The target is a putative esterase from Bifidobacteriaceae: MMIGVEPIAFHVDGGTRGPLTLRGTKYLPEHFDEHGKAPVALLFHGFGGNRIDFSGFMVQMARELAERGLVAVTYDRAGHGESDGSFYDTTVTGDVSDALQVAEAVRNLPGCDPDNLHLAGLSLGAVIATWTAPRLAVQPRSIALCSIAASYADEIRGGHLQGCSLSMLDDLGYFDFMGVAMGRAMIDDATASDPYAQAWGFVGRAKFVHGTKDFIPIEYARRYRDVYGERMDLLEIKGGDHGFGNVEHRRIVMQGVGEFISSQAI

The starting binder is a nanobody, numbered sequentially rather than by an antibody scheme: QLQLVESGGGLVQAGGSLRLSCTASGSTYSMGWFRQGPGKEREFVASIYISSGTIYYADSVKGRFTISRDNAKNTLYLQMNSLKSEDTAVYYCAAQYYVSKDRIRLHWGKGTRVTVSS

Predicted complex (target, then binder):
């Protein structure tokens, strides 16, 4: 299969962060018709990551969806990868505000059906997908949520993020995430938010995928049953870690997400 | 189609109390309250999932607001105590409701205005 791969940029109003250009990649199915009405998926990467991240996880998912006839779009969130903004200012609320604008641009791309939008996310990107979905005037038909990091608020309240102490904020004036500085805005945003409360209002179907050896307890995914009820499916990957760092696990994840989104796109 | 009838908005002094009501014309999966203050975006206030009874509150209203439901009347309430000027907003009721056994839709009420004076 010959998947088209093209750069794309999104110009968003960042509010107090000013105007931002967010850079992404558009994946086109074989035989893409720019005058057609293909289903479209928008994908969100994890905390501190980029549109390629975890060893090509985002790329693998985008290609899986494109092989199934969807237009798939990845982008670097503000302050990540090649996009404008500062990681220092990153918040989930800000990321959702940007995602709403990107989703509207994506659904209106040439050759896309604006009523056939799907969202997918990995880790913190899955949280962003759950908040973004109910806030769109025309909601996505489905969302797919891998290794959802709904624990992030509890971690931050406990003084940690990704297993690292937040005490360095007091000492250094920033949280050092693998060489990139994060500020207090994320802390304030997280402590004011309940990820499950913020997911209210989505009416489509949701598929969760979670590894049983993920450092994020699978119970954080299971609690979304309170939000979605019978509209939720959960695929548990026995022995799977946070990024599904095993060839067999990755195949199961990509097939599971691909089949689910394709079934909702019909 | 689901109908939502909101009531209970008005003018109240800071420190006072007010109770909002929202009556649904049929069965709902969940109901919630949202608000939009002057020059602000609409924000989540509180929600309830009907079958499980699970309730969520925005951090800014915890301990001051109580959501509840009269199942016999299909009516959602928001009891607002210790009101502050920053609670001034149009309050919207919203419901997720069944259109079939496996499908739900979302409906928004028209809103009811709450003004908290100093």

Every structure and every shift in binding described here comes from computation, not measurement.

Following Y49L+Y56W, predicted binding is sharply reduced. The binder's Y49 lies against target W200, D226 and V227, whereas leucine only grazes D226. W56 takes over those three partners, but abandons target D194 and Y196, which Y56 covered. The binder's Y29 also loses its hydrogen bonds to the target backbone, suggesting a wider disturbance. The starting design remains the current lead.

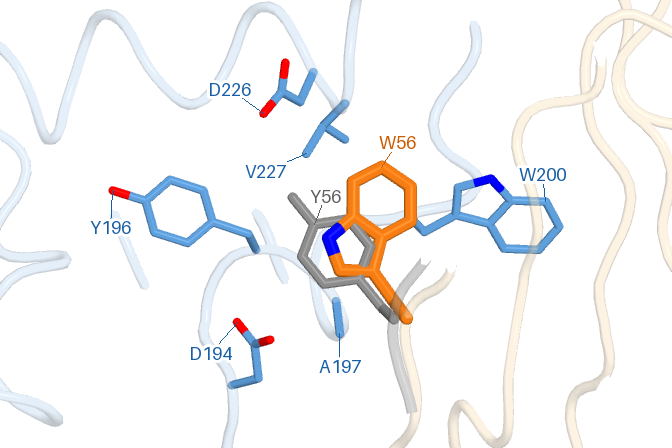
Y56W, with the old side chain in gray, the new one in orange, and target residues including D194, Y196 and W200 in blue. Here and below, any dashes link polar atoms that lie close in one sampled model; the discussion ignores those that don't recur across predictions.

What S47T+T54I does is boost predicted binding. Threonine at 47 keeps serine's contact with target W200 while adding a methyl group, and I54 rests against target D226, which T54 hardly reached. Snugger packing probably explains the gain, though neither substitution is tested alone. Both enter the current lead.

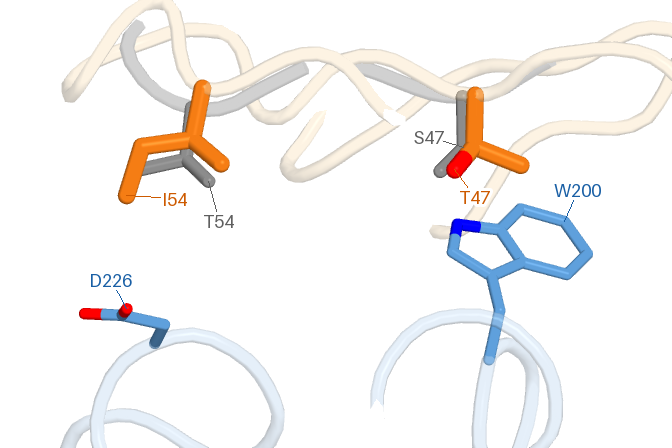
S47T+T54I beside target W200 and D226.

Once S30Y+T47I+K101H is in the sequence, affinity is expected to be far lower. In the current lead, S30 hydrogen-bonds to target W200, T47 sits against the same residue, and K101 brushes target E230. The mutant cannot be placed reliably on the target, so crowding of W200 by two larger side chains is only an inference.

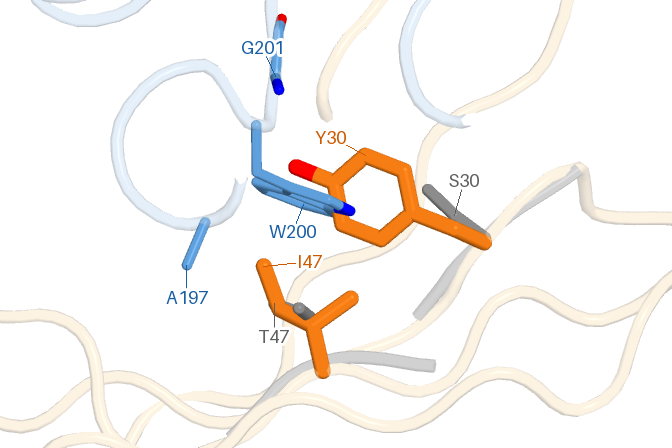
S30Y+T47I overlaid on the current lead's pose, near target A197, W200 and G201.

Mutant Y56I+Q96S+R105L behaves in the prediction as a badly compromised binder, with no dependable binding mode. It removes the ring that covers target D194, Y196 and A197, and the amide that hydrogen-bonds to the backbone of target F202. The binder's R105 has little contact to lose, so the other two substitutions are likelier causes.

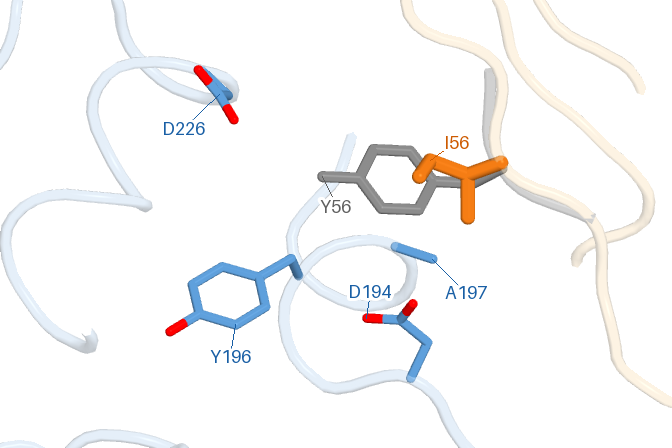
Y56I superimposed on the current lead's pose, with target D194, Y196 and A197.

A quick look at Y29H+Y49F+A94I shows a steep fall in predicted binding. The new contacts are uncertain. Histidine may be too short to reproduce Y29's hydrogen bonds to the backbone of target V227 and G229. Beside target W200, F49 lacks the tyrosine hydroxyl, and I94 adds bulk where alanine already makes contact.

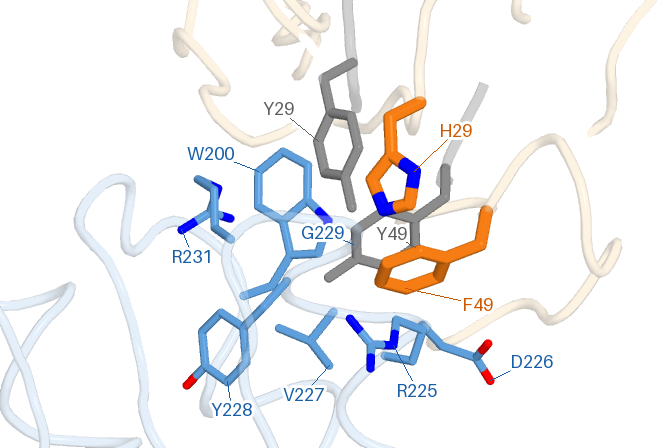
Y29H+Y49F with target W200, V227 and G229.

Modeling suggests that, with G32T+Y49H, the binder loses much of its affinity. No trustworthy complex emerges. Threonine puts a branched side chain where glycine only skims target W200, while histidine offers target W200 and V227 a smaller, more polar ring than tyrosine. Either could spoil the fit.

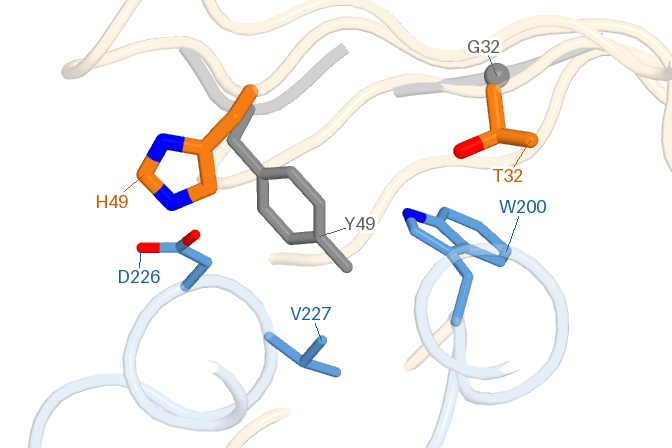
G32T+Y49H laid onto the current lead's pose, near target W200, D226 and V227.

Following Y29W+D102Y+I104L, predicted binding is enhanced. W29 keeps a hydrogen bond to the backbone of target V227 and trades the one to G229 for packing. Y102 lies against target R205 and E230, which aspartate scarcely touched, and removes a negative charge near that glutamate. L104 retains isoleucine's contacts with target V203 and R231 and adds a backbone-to-backbone hydrogen bond with V203. Any of these may contribute, and all three substitutions join the current lead.

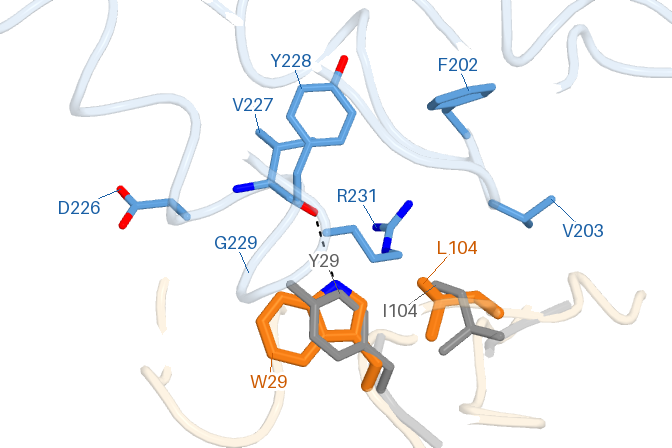
Y29W+I104L among target V203, V227, G229 and R231.

What W29R+Y102D does is cut predicted binding severely, leaving the binder's position unresolved. Flexible, charged arginine replaces the ring lying on target G229, and aspartate gives up the ring against target R205 and E230. Lost packing and renewed repulsion from E230 are both plausible causes.

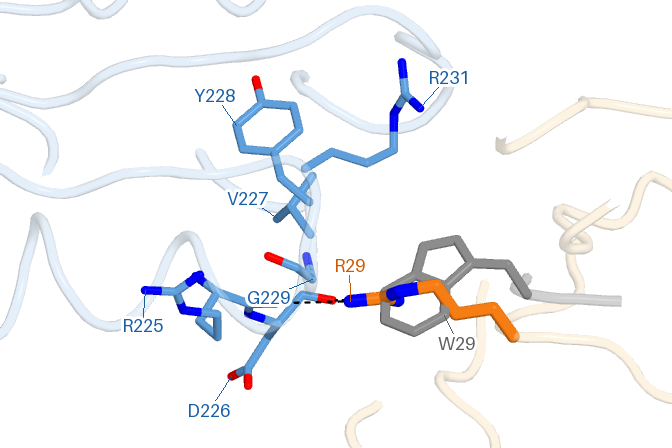
W29R near target V227, G229 and R231.

Once Y102W+L104Y is in place, computed affinity is much lower. Both side chains grow, along a stretch where the current lead already meets target V203, R205, E230 and R231. They may be too bulky to preserve the backbone hydrogen bond with V203, but there is no reliable structure to confirm this.

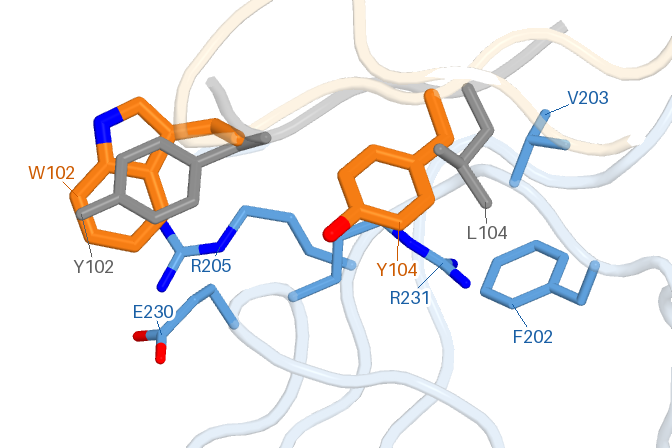
Y102W+L104Y with target V203, R205, E230 and R231.

Mutant Y49F+Y56I+R105L is predicted to be a far weaker binder, and its placement is uncertain. F49 keeps a ring for target W200 and V227 but drops the hydroxyl, while isoleucine probably cannot span target D194, Y196 and A197 as Y56 does. Each substitution has appeared in an earlier losing mutant, and their effects remain entangled.

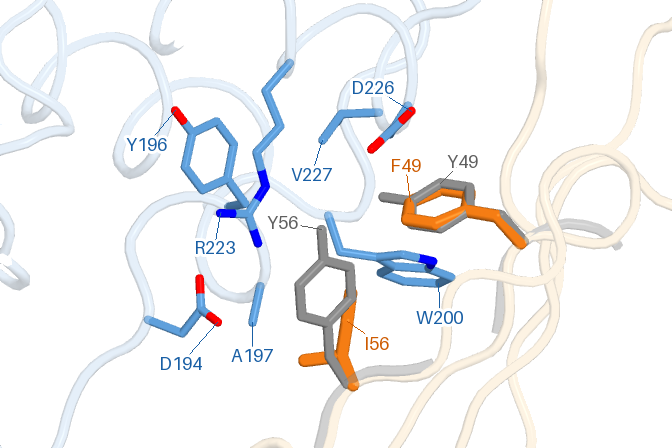
Y49F+Y56I overlaid on the current lead's pose, with target D194, Y196, W200 and V227.

A quick check of A94Y+L106V points to a large loss of predicted binding. Both original residues touch target W200. With no credible pose to inspect, a reasonable guess is that tyrosine overfills the space at 94, that the shorter valine withdraws from the tryptophan, or both.

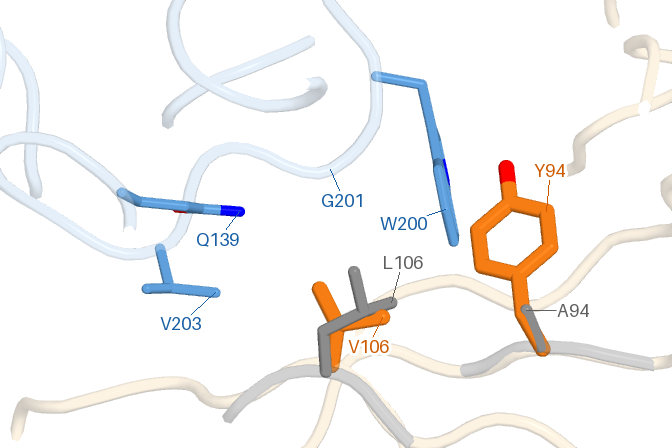
A94Y+L106V superimposed on the current lead's pose, near target W200, G201 and V203.

Modeling suggests that W29Y+S30R+Y49F costs the binder a great deal of affinity, along with any well-defined pose. Tyrosine at 29 served in earlier leads, so suspicion falls more on the other two substitutions. Long, charged arginine replaces a small hydrogen-bonding partner of target W200, and position 49 again loses its hydroxyl.

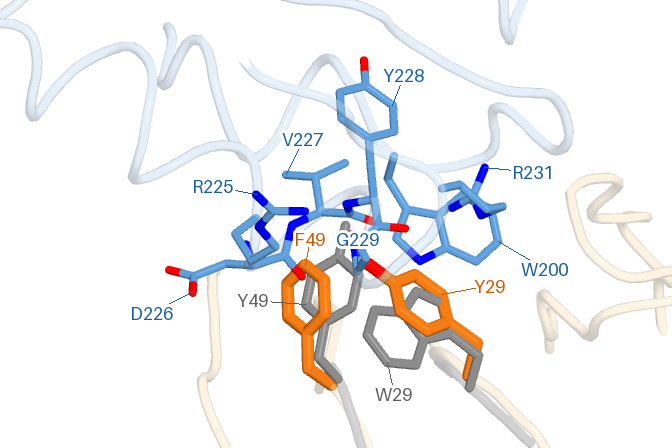
W29Y+Y49F laid onto the current lead's pose, with target W200, V227 and G229.

Following T47W+L104A, predicted binding is greatly reduced. The mutant's contacts cannot be assigned, but the old ones suggest opposite problems of size. Tryptophan may not fit where T47 meets target W200, and alanine lacks leucine's reach toward target V203 and R231.

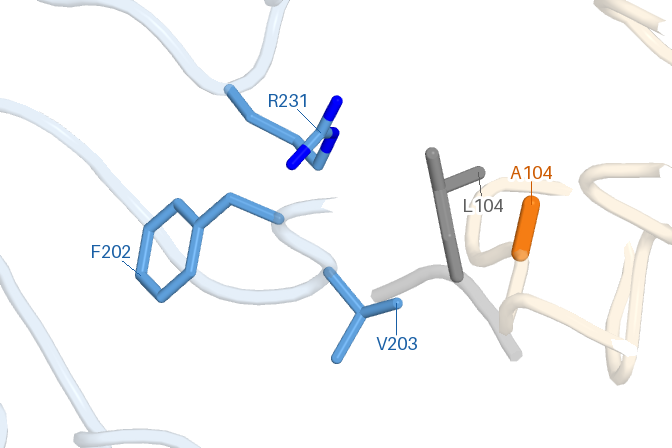
L104A overlaid on the current lead's pose, beside target F202, V203 and R231.

What Q96L+R105Q does is strengthen predicted binding. L96 gives up glutamine's hydrogen bond to the backbone of target F202 but still lies on W200 and G201, where a nonpolar side chain may be more suitable. Q105, like arginine, only grazes target V203. Elsewhere, the binder's W29 gains packing against target V227, and its K101 forms a salt bridge with target E230. The benefit may thus be partly indirect, and it cannot be assigned to either substitution alone. Both pass into the current lead.

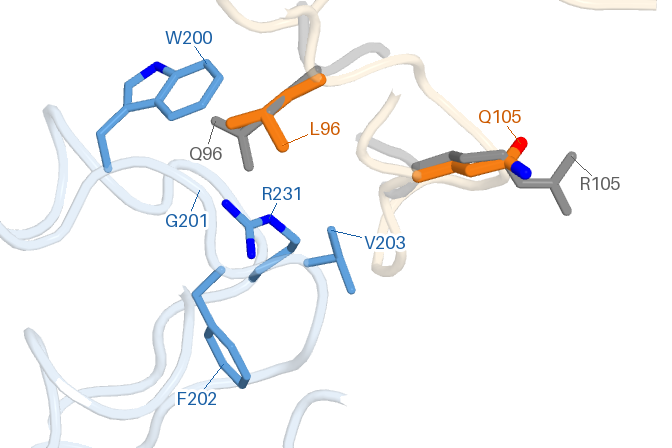
Q96L+R105Q with target W200, G201, F202 and V203.

Once M31N+A94V+Y102E is introduced, affinity is expected to drop steeply. Little changes at target W200, which N31 still hardly reaches and V94 still touches. E102 forms a salt bridge with target R205 but loses tyrosine's packing on R205 and E230. The binder's Y49 picks up target D226, while its L104 loses the backbone hydrogen bond to target V203. A new salt bridge apparently need not repay such losses, especially with an acidic neighbor nearby.

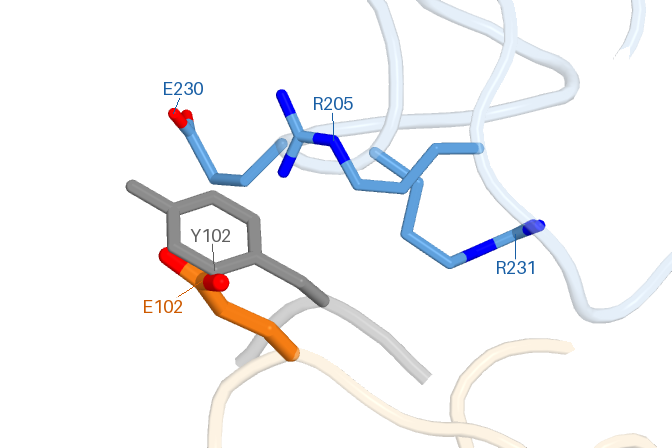
Y102E beside target R205, E230 and R231.

Mutant Y49N+I54D+L104W is modeled as a much poorer binder, with no convincing placement. Asparagine removes the ring against target W200 and V227, aspartate brings a like charge toward target D226, and tryptophan may crowd target V203 and R231. Any of these could be responsible, and the current lead stands.

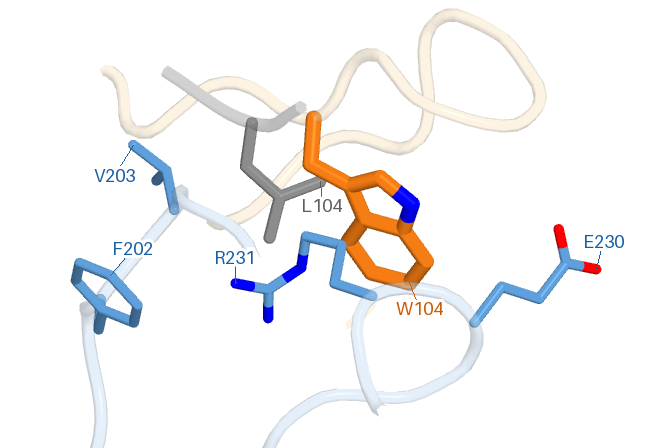
L104W near target V203, E230 and R231.

The best design overall, predicted to bind far better than the start through a confidently modeled interface, carries Y29W+S47T+T54I+Q96L+D102Y+I104L+R105Q: QLQLVESGGGLVQAGGSLRLSCTASGSTWSMGWFRQGPGKEREFVATIYISSGIIYYADSVKGRFTISRDNAKNTLYLQMNSLKSEDTAVYYCAALYYVSKYRLQLHWGKGTRVTVSS

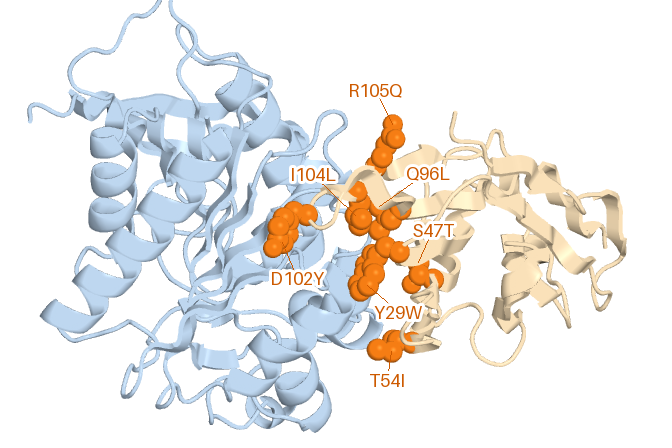
The final complex, with the target in pale blue, the binder in pale orange, and side chains that differ from the start as orange spheres.

The predictions favor a binder that closely surrounds target W200, using small side chains at S30, T47 and A94, aromatic rings at F34 and Y49, and leucines at 96 and 106. Nearby, they favor Y56 across target D194, Y196 and A197, with binder F44 also on A197, and a nonpolar I54 against target D226. The binder's W29 supplies both a broad ring and a hydrogen-bond donor at target V227 and G229. Along the target's loops, the preferred set is a positive K101 for target E230, an uncharged aromatic Y102 over target R205 and E230, and a medium-sized L104 whose backbone pairs with target V203.

The predictions disfavor mutants that add bulk at binder positions 30, 32 or 94, go beyond threonine at 47, replace Y49 or Y56, put histidine or arginine at 29, place acids at 54 or 102, or make 104 tiny or aromatic. Because the substitutions always come in groups, these are patterns across mutants rather than isolated effects of single residues.